The starting design is a helical minibinder of 70 residues, modelled against an archaeal PINc nucleotide-binding protein (the target sequence may be one domain of it). It sits with its first two helices, and the loop between them, against the target.

Target sequence: MDIVVDANILFSALIKDDHIRGLLLFIKHKIYVPEFILDEINKYKEEIIKRGNISEEEFKEVFNEILENSKINIVPKEDFESYIGKAREISPDLKDIHYFALALKLNCPICSDDKDFKRQDKVKILKTSEVDIY

Starting design: SKERRRKMKKVSVNLLREYGDDSLTAKDLYKILKKVKAYMESIIPYYTDEEIKEKLKEKVKEEIEKTKAQ

Backbone model:
Amino acid sequence: MDIVVDANILFSALIKDDHIRGLLLFIKHKIYVPEFILDEINKYKEEIIKRGNISEEEFKEVFNEILENSKINIVPKEDFESYIGKAREISPDLKDIHYFALALKLNCPICSDDKDFKRQDKVKILKTSEVDIY
Amino acid sequence: SKERRRKMKKVSVNLLREYGDDSLTAKDLYKILKKVKAYMESIIPYYTDEEIKEKLKEKVKEEIEKTKAQ
Repeated sequence: MDIVVDANILFSALIKDDHIRGLLLFIKHKIYVPEFILDEINKYKEEIIKRGNISEEEFKEVFNEILENSKINIVPKEDFESYIGKAREISPDLKDIHYFALALKLNCPICSDDKDFKRQDKVKILKTSEVDIY
Repeated sequence: SKERRRKMKKVSVNLLREYGDDSLTAKDLYKILKKVKAYMESIIPYYTDEEIKEKLKEKVKEEIEKTKAQ
């Protein structure tokens, strides 16, 4: 089953979470992220560097390594923008509408450990502990 | 070179995808990958790409067996 992942999943991988890194690299299903995730990673870059206790150069190397070695598909906004209106209606937080719009277009779950994602019933939400890599 | 290292890191991931199975957790697989990448770094100056690929294949199988034995 294909999944959409939220920004916090990618943050955890960047902060050296071995479980999340293994999930992203070895899951047999396709992973999708909206193009917007790149803006979010850039926005929180300094926090990621501090929490991960890494240099800016290490941040760039790890980020590129994850993108090059995982099967993450970055979806352009144009491909799901027709779903933004419905996503705005269902997303508990406006900052998350791109993830919901993509999940609605692809008809697939969102993987997130953020409890706020579950405050709606139109898109299935899976915790990282609930995603089977096989 | 930097390009060779990127290539061999991809080879390492793909080998773990090929030889890993459902007895290994995502965390297990990543810990094995770290060991395989450390090994790759130690040998990359001394061998051809084809020799490195064969040595990485052997290392992946070894580390999987060690993990299953724990």

On binder helix 1, V13 meets target N69, and R17 hydrogen bonds to the backbone of target L25 and N69. Binder L16, R17, L29 and L33 gather around target F26, while the loop lies along target Y134. On helix 2, A26, K27 and Y30 face the target helix carrying D18 to L25, and K34 and K37 form salt bridges with target D18 and E65, respectively.

All structures and outcomes here come from prediction, not from measurement. Each candidate carries a mutation in the binder and is compared with the parent, the best design so far.

## Candidate 1: position 17

Mutating R to K at position 17 reduces predicted binding. Lysine keeps the contact with target F26 and a backbone hydrogen bond to target K28, but loses the bonds to the backbone of target L25 and N69. Both residues are positive, so arginine's longer reach and branched hydrogen-bonding tip probably make the difference.

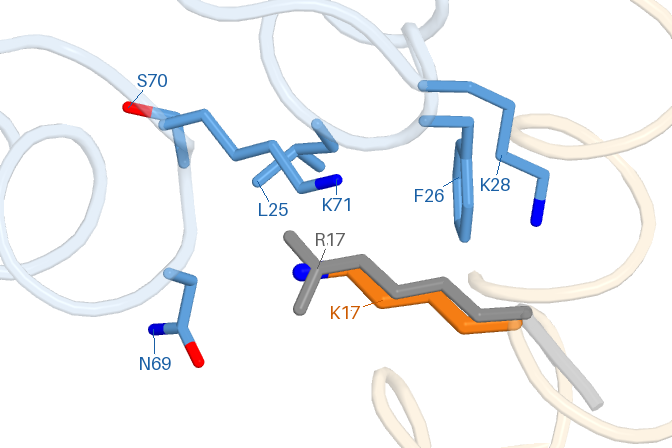
R to K at position 17 near target L25, F26, K28 and N69, with the old side chain gray, the new one orange and target residues blue. These views use one predicted model apiece and draw its polar contacts as dashes; the text follows the consensus of the predictions, so the two can differ.

## Candidate 2: position 29

With L to A at position 29, the candidate ranks lower. Alanine still touches target F26, but binder L24 loses its backbone hydrogen bond to target Y134, and binder A26 parts from target I133. Leucine's bulk on helix 2 may help seat the neighbouring loop.

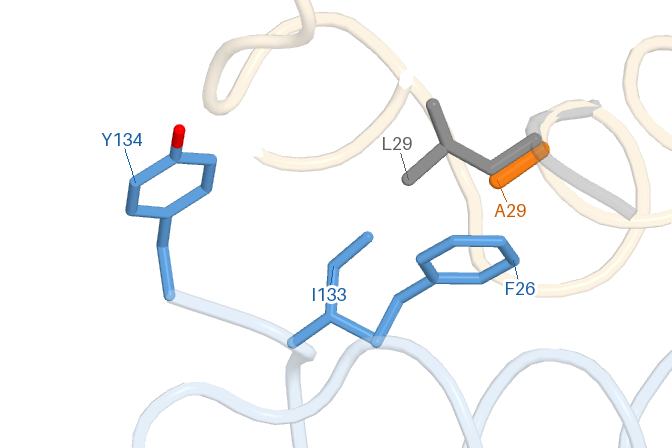
L to A at position 29, with target F26, I133 and Y134.

## Candidate 3: position 24

L to F at position 24 leaves predicted binding about the same, and the parent stays. This loop residue bonds to target Y134 through its backbone, which phenylalanine does too. The ring adds no contact.

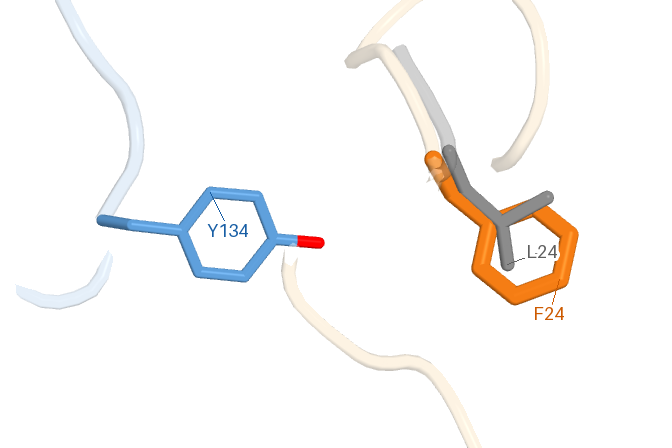
L to F at position 24, beside target Y134.

## Candidate 4: position 52

Computed binding goes up with I to V at position 52, and this candidate becomes the parent. The position is on helix 3, where neither residue makes a lasting contact with the target. A smaller side chain might adjust the binder's own packing, but the contacts do not explain the gain.

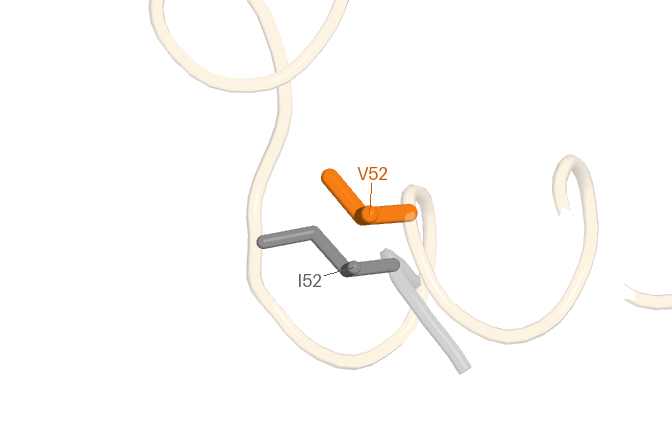
I to V at position 52, with no target residue close enough to draw.

## Candidate 5: position 40

After M to S at position 40, the design ranks about level, so methionine stays. Neither side chain engages the target steadily from this part of helix 2. The backbone bond from binder R17 to target K28, present at the start but missing in the parent, returns without evident benefit.

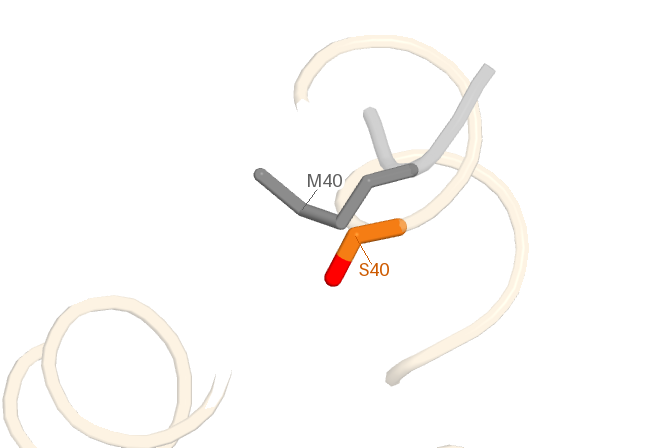
M to S at position 40, with no target residue in drawing range.

## Candidate 6: position 16

L to N at position 16 sharply reduces predicted binding. Leucine rests against target F26 from helix 1, whereas the asparagine variant cannot be placed reliably on the target. A polar amide is probably a poor substitute for hydrocarbon beside that ring.

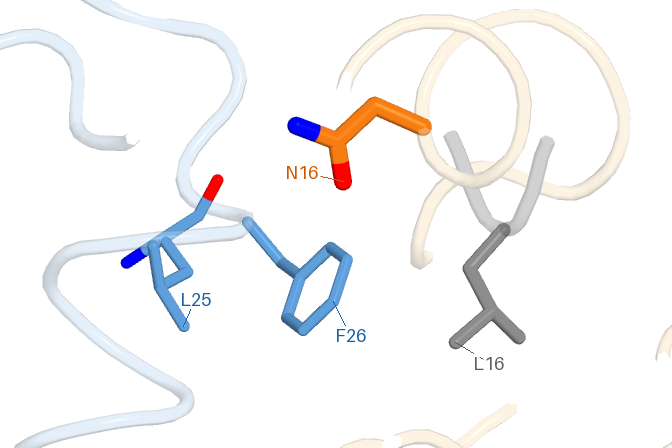
L to N at position 16, laid onto the parent's pose, with target L25 and F26.

## Candidate 7: position 33

The candidate with L to M at position 33 ranks lower. Both residues reach target F26 from helix 2, so the contacts give no clear reason. Flexible methionine may fit the ring less snugly than branched leucine.

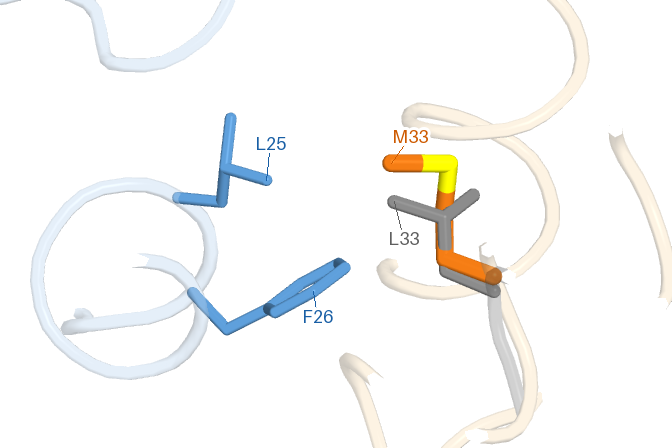
L to M at position 33, with target L25 and F26.

## Candidate 8: position 25

On mutating T to F at position 25, computed binding goes down. The loop threonine only grazes target I133, and phenylalanine finds no stable partner. Binder L24 also loses its bond to target Y134, and binder A26 its contact with target I133, suggesting that the ring unsettles the loop.

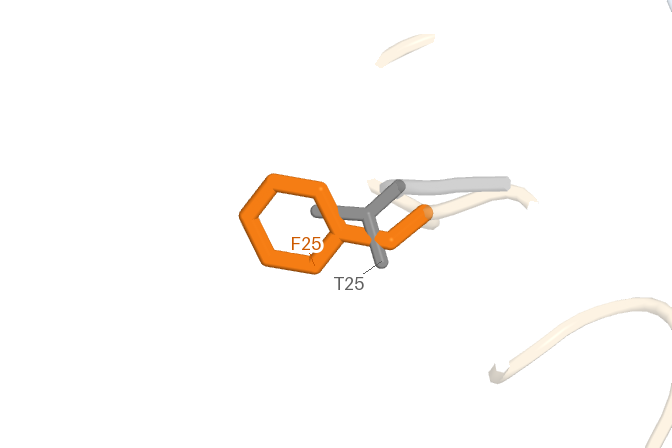
T to F at position 25, with no target residue near enough to show.

## Candidate 9: position 29

L to A at position 29, now in the parent carrying V52, ranks far lower. Alanine again keeps contact with target F26 while the bond from binder L24 to target Y134 disappears. The repeat supports a role for leucine in positioning the loop, though the contacts do not explain the larger drop.

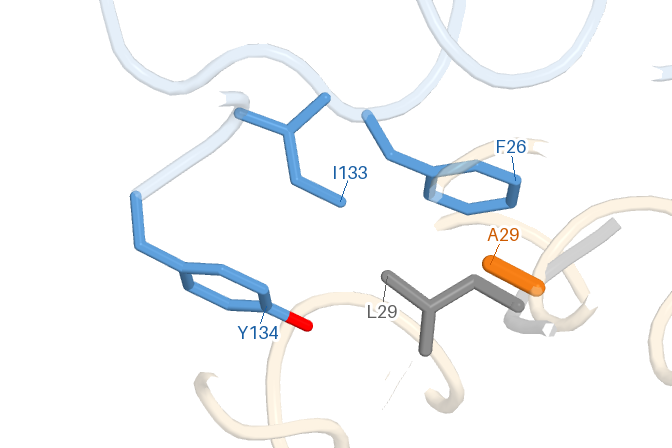
L to A at position 29, near target F26, I133 and Y134.

## Candidate 10: position 24

Predicted binding is reduced by L to I at position 24. The backbone bond to target Y134 survives and binder R17 regains its bond to target K28, so no lost contact accounts for this. Since phenylalanine is tolerated here, isoleucine's branching next to the backbone may be what strains the loop.

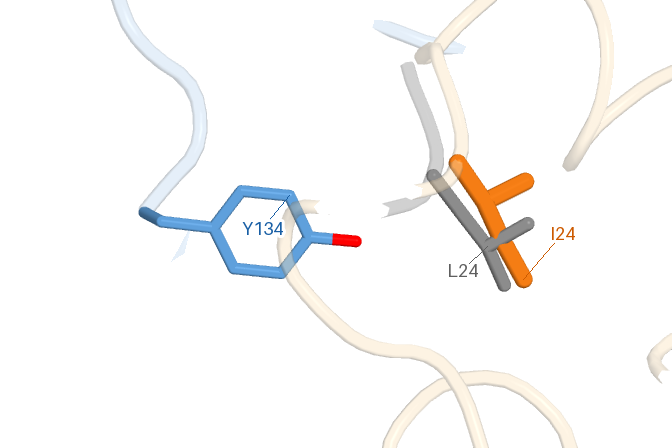
L to I at position 24, beside target Y134.

## Candidate 11: position 27

With K to F at position 27, computed binding goes down steeply. The parent's lysine touches target D18, and phenylalanine touches both D18 and H19. Binder K2, R17 and A26 gain contacts with target E61, K71 and F26, respectively, but binder D21, D22 and L24 all lose their interactions with target Y134. The ring seems to shift the binder, and the new contacts apparently cannot replace the loop's hold.

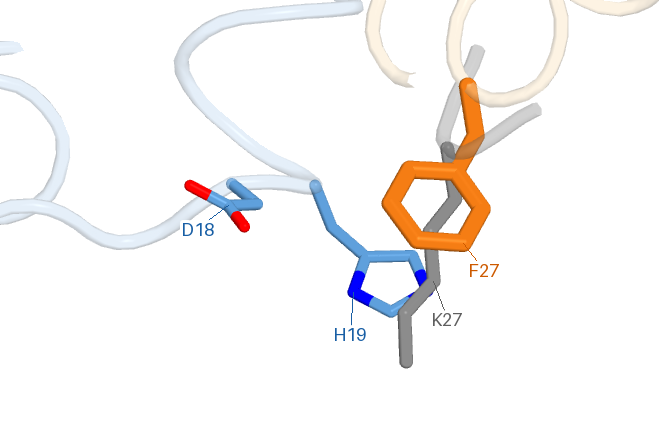
K to F at position 27, with target D18 and H19.

## Candidate 12: position 6

R to N at position 6 ranks lower than the parent. Arginine on helix 1 brushes target E68, while asparagine makes no persistent contact, although the bond from binder R17 to target K28 returns. A long, positive side chain may offer useful attraction to the glutamate even with little direct contact.

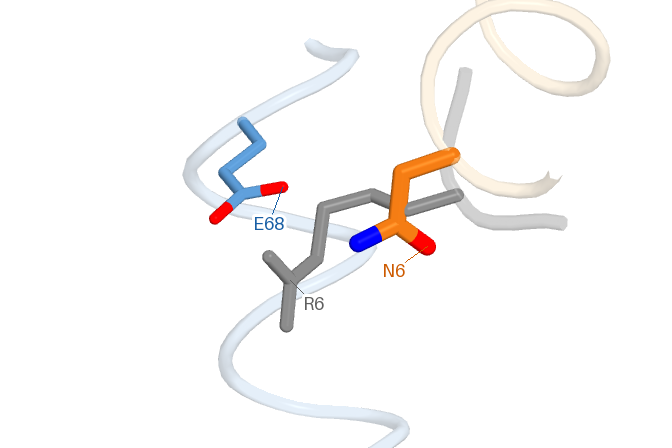
R to N at position 6, with target E68.

## Candidate 13: position 33

Mutating L to D at position 33 reduces predicted binding. Aspartate still meets target F26, and binder R17 recovers its bond to target K28. A carboxylate is probably ill suited to this nonpolar site, and the methionine result suggests that leucine's shape matters as well.

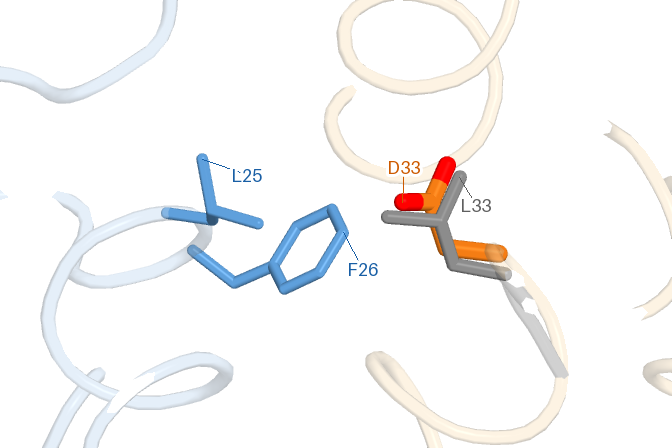
L to D at position 33, with target L25 and F26.

## Candidate 14: position 21

Computed binding goes down with D to I at position 21. Isoleucine keeps the backbone bond to target Y134 and adds contacts with target F26 and K28. However, binder D22, A26 and L33 lose touch with target Y134, I133 and F26, respectively. The local gain appears to cost the wider fit.

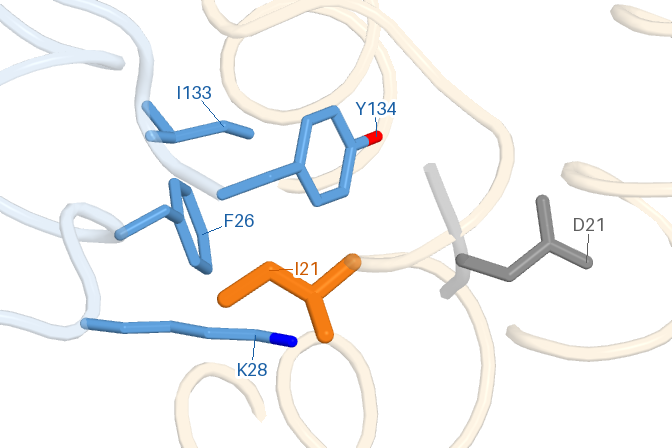
D to I at position 21, with target F26, K28, I133 and Y134.

## Candidate 15: position 16

The candidate carrying L to Y at position 16 ranks far lower. Leucine's contact with target F26 gives way to a complex with no dependable arrangement. Tyrosine is larger and asparagine smaller, and both are more polar, so the site probably needs a nonpolar residue of about leucine's size.

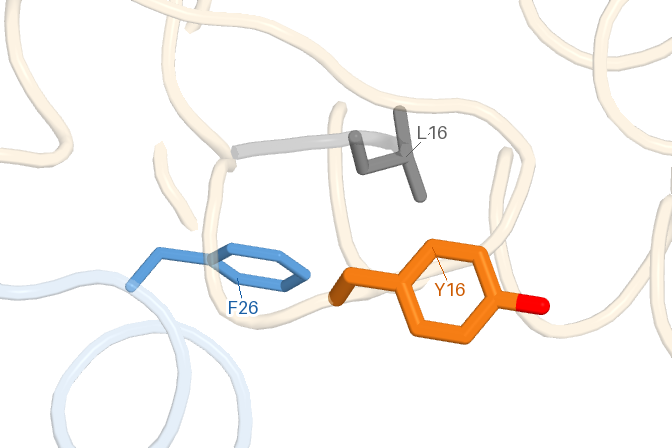
L to Y at position 16, laid onto the parent's pose, with target F26.

## Candidate 16: position 34

With K to E at position 34, predicted binding is essentially unchanged, and the parent keeps its lysine. The salt bridge to target D18 vanishes, and glutamate forms nothing lasting in its place. That bridge seems to contribute little, as is common for charge pairs that compete with water.

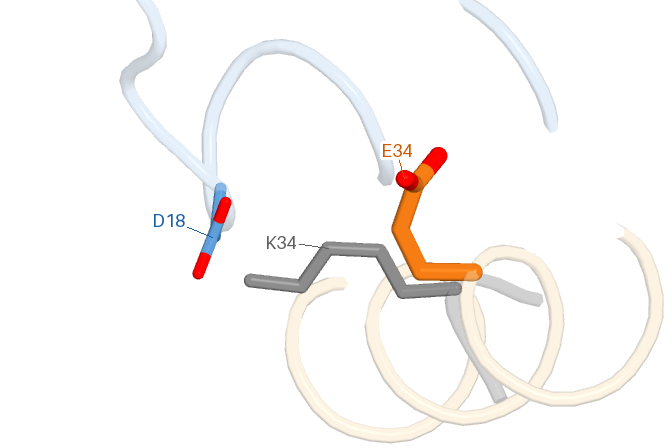
K to E at position 34, with target D18.

## Candidate 17: position 9

K to L at position 9 improves predicted binding and joins V52 in a new parent. Lysine on helix 1 hardly reaches target E65, whereas leucine settles against it. Leucine probably covers the glutamate's hydrocarbon stem, a reminder that charged residues also offer nonpolar surface.

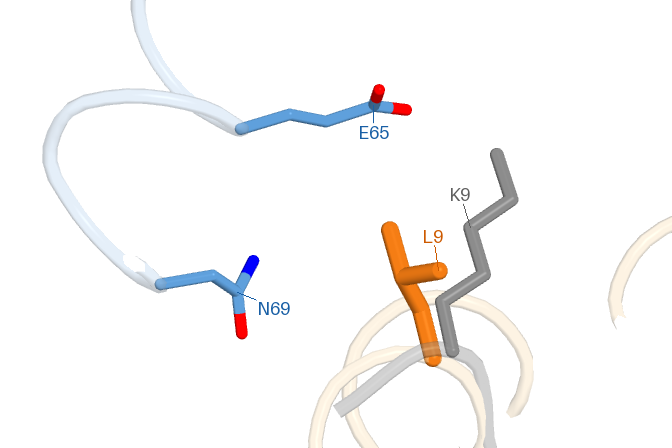
K to L at position 9, with target E65 and N69.

## Candidate 18: position 26

A to V at position 26 brings computed binding far down. Like alanine, valine contacts target G22, L23 and I133. Binder D22 gains a backbone bond to target Y134, but binder L24 loses its own, and binder L33 leaves target F26. The extra bulk likely props the binder away from a close-fitting site.

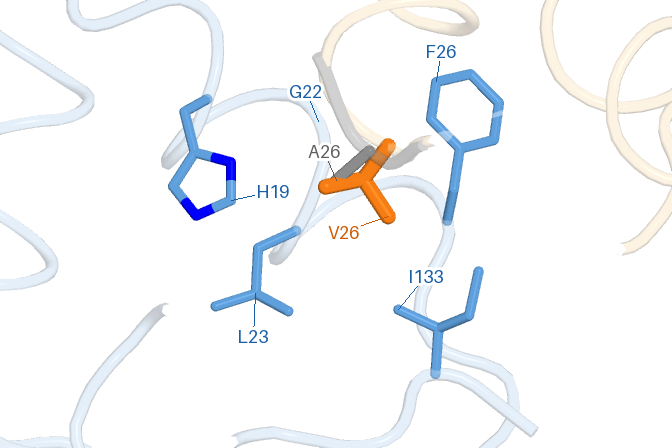
A to V at position 26, with target H19, G22, L23, F26 and I133.

## Candidate 19: position 48

With T to S at position 48, the candidate ranks higher and becomes the parent. Neither residue in this loop has a sustained contact with the target, so the interface offers no explanation. Removing a methyl group might ease the turn before helix 3.

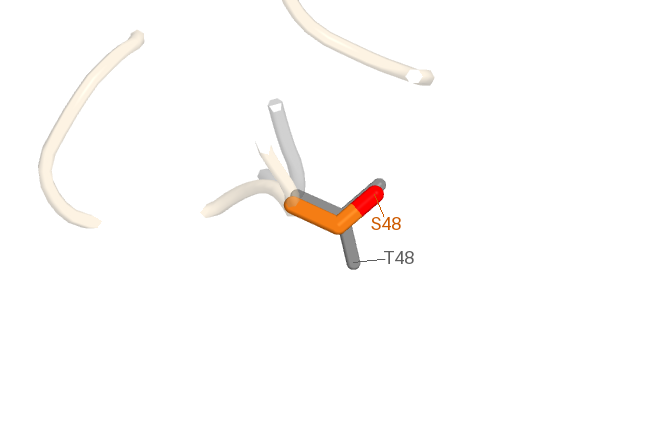
T to S at position 48, with no target residue close enough to appear.

## The resulting design

Candidate 19 is the best overall and ranks far higher than the start. It combines K to L at position 9, T to S at position 48 and I to V at position 52.

Final sequence: SKERRRKMLKVSVNLLREYGDDSLTAKDLYKILKKVKAYMESIIPYYSDEEVKEKLKEKVKEEIEKTKAQ

Its interface is predicted with confidence and keeps most of the original contacts. In addition, binder L9 lies against target E65 and binder V13 reaches target F26. Target E68 forms a salt bridge with binder R6 and, through its backbone, a hydrogen bond with binder K10.

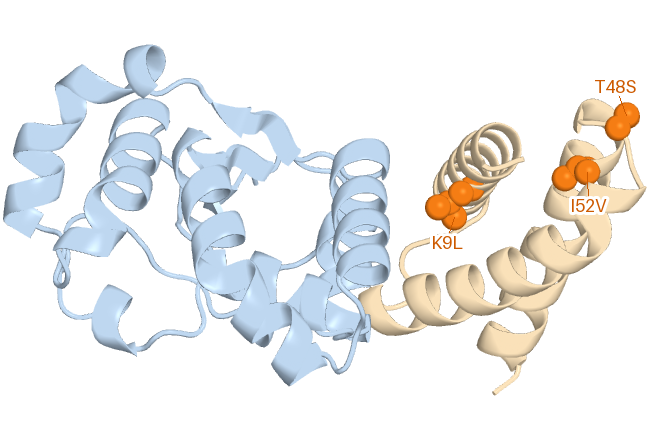
The final complex, with the target pale blue, the binder pale orange and side chains that differ from the start as orange spheres.

## What the target wants

The predictions favor leucines at binder positions 16, 29 and 33 around target F26. Every replacement tried there ranks lower, even when the contact survives. They also favor a small alanine at 26 against target G22, L23 and I133, and arginine at 17 to reach the backbone of target L25 and N69. Along helix 1, leucine suits position 9 beside target E65, and arginine suits position 6 beside target E68. Away from the interface, S48 and V52 are preferred for reasons the contacts do not reveal.

The binder loop should keep its backbone bonds from D21 and L24 to target Y134, since every candidate that loses the L24 bond has reduced predicted binding. There is room for phenylalanine at 24, serine at 40 or a reversed charge at 34. The predictions argue against polar residues in the leucine cluster, added bulk at 26, phenylalanine at 25 or 27, and isoleucine at 21 or 24.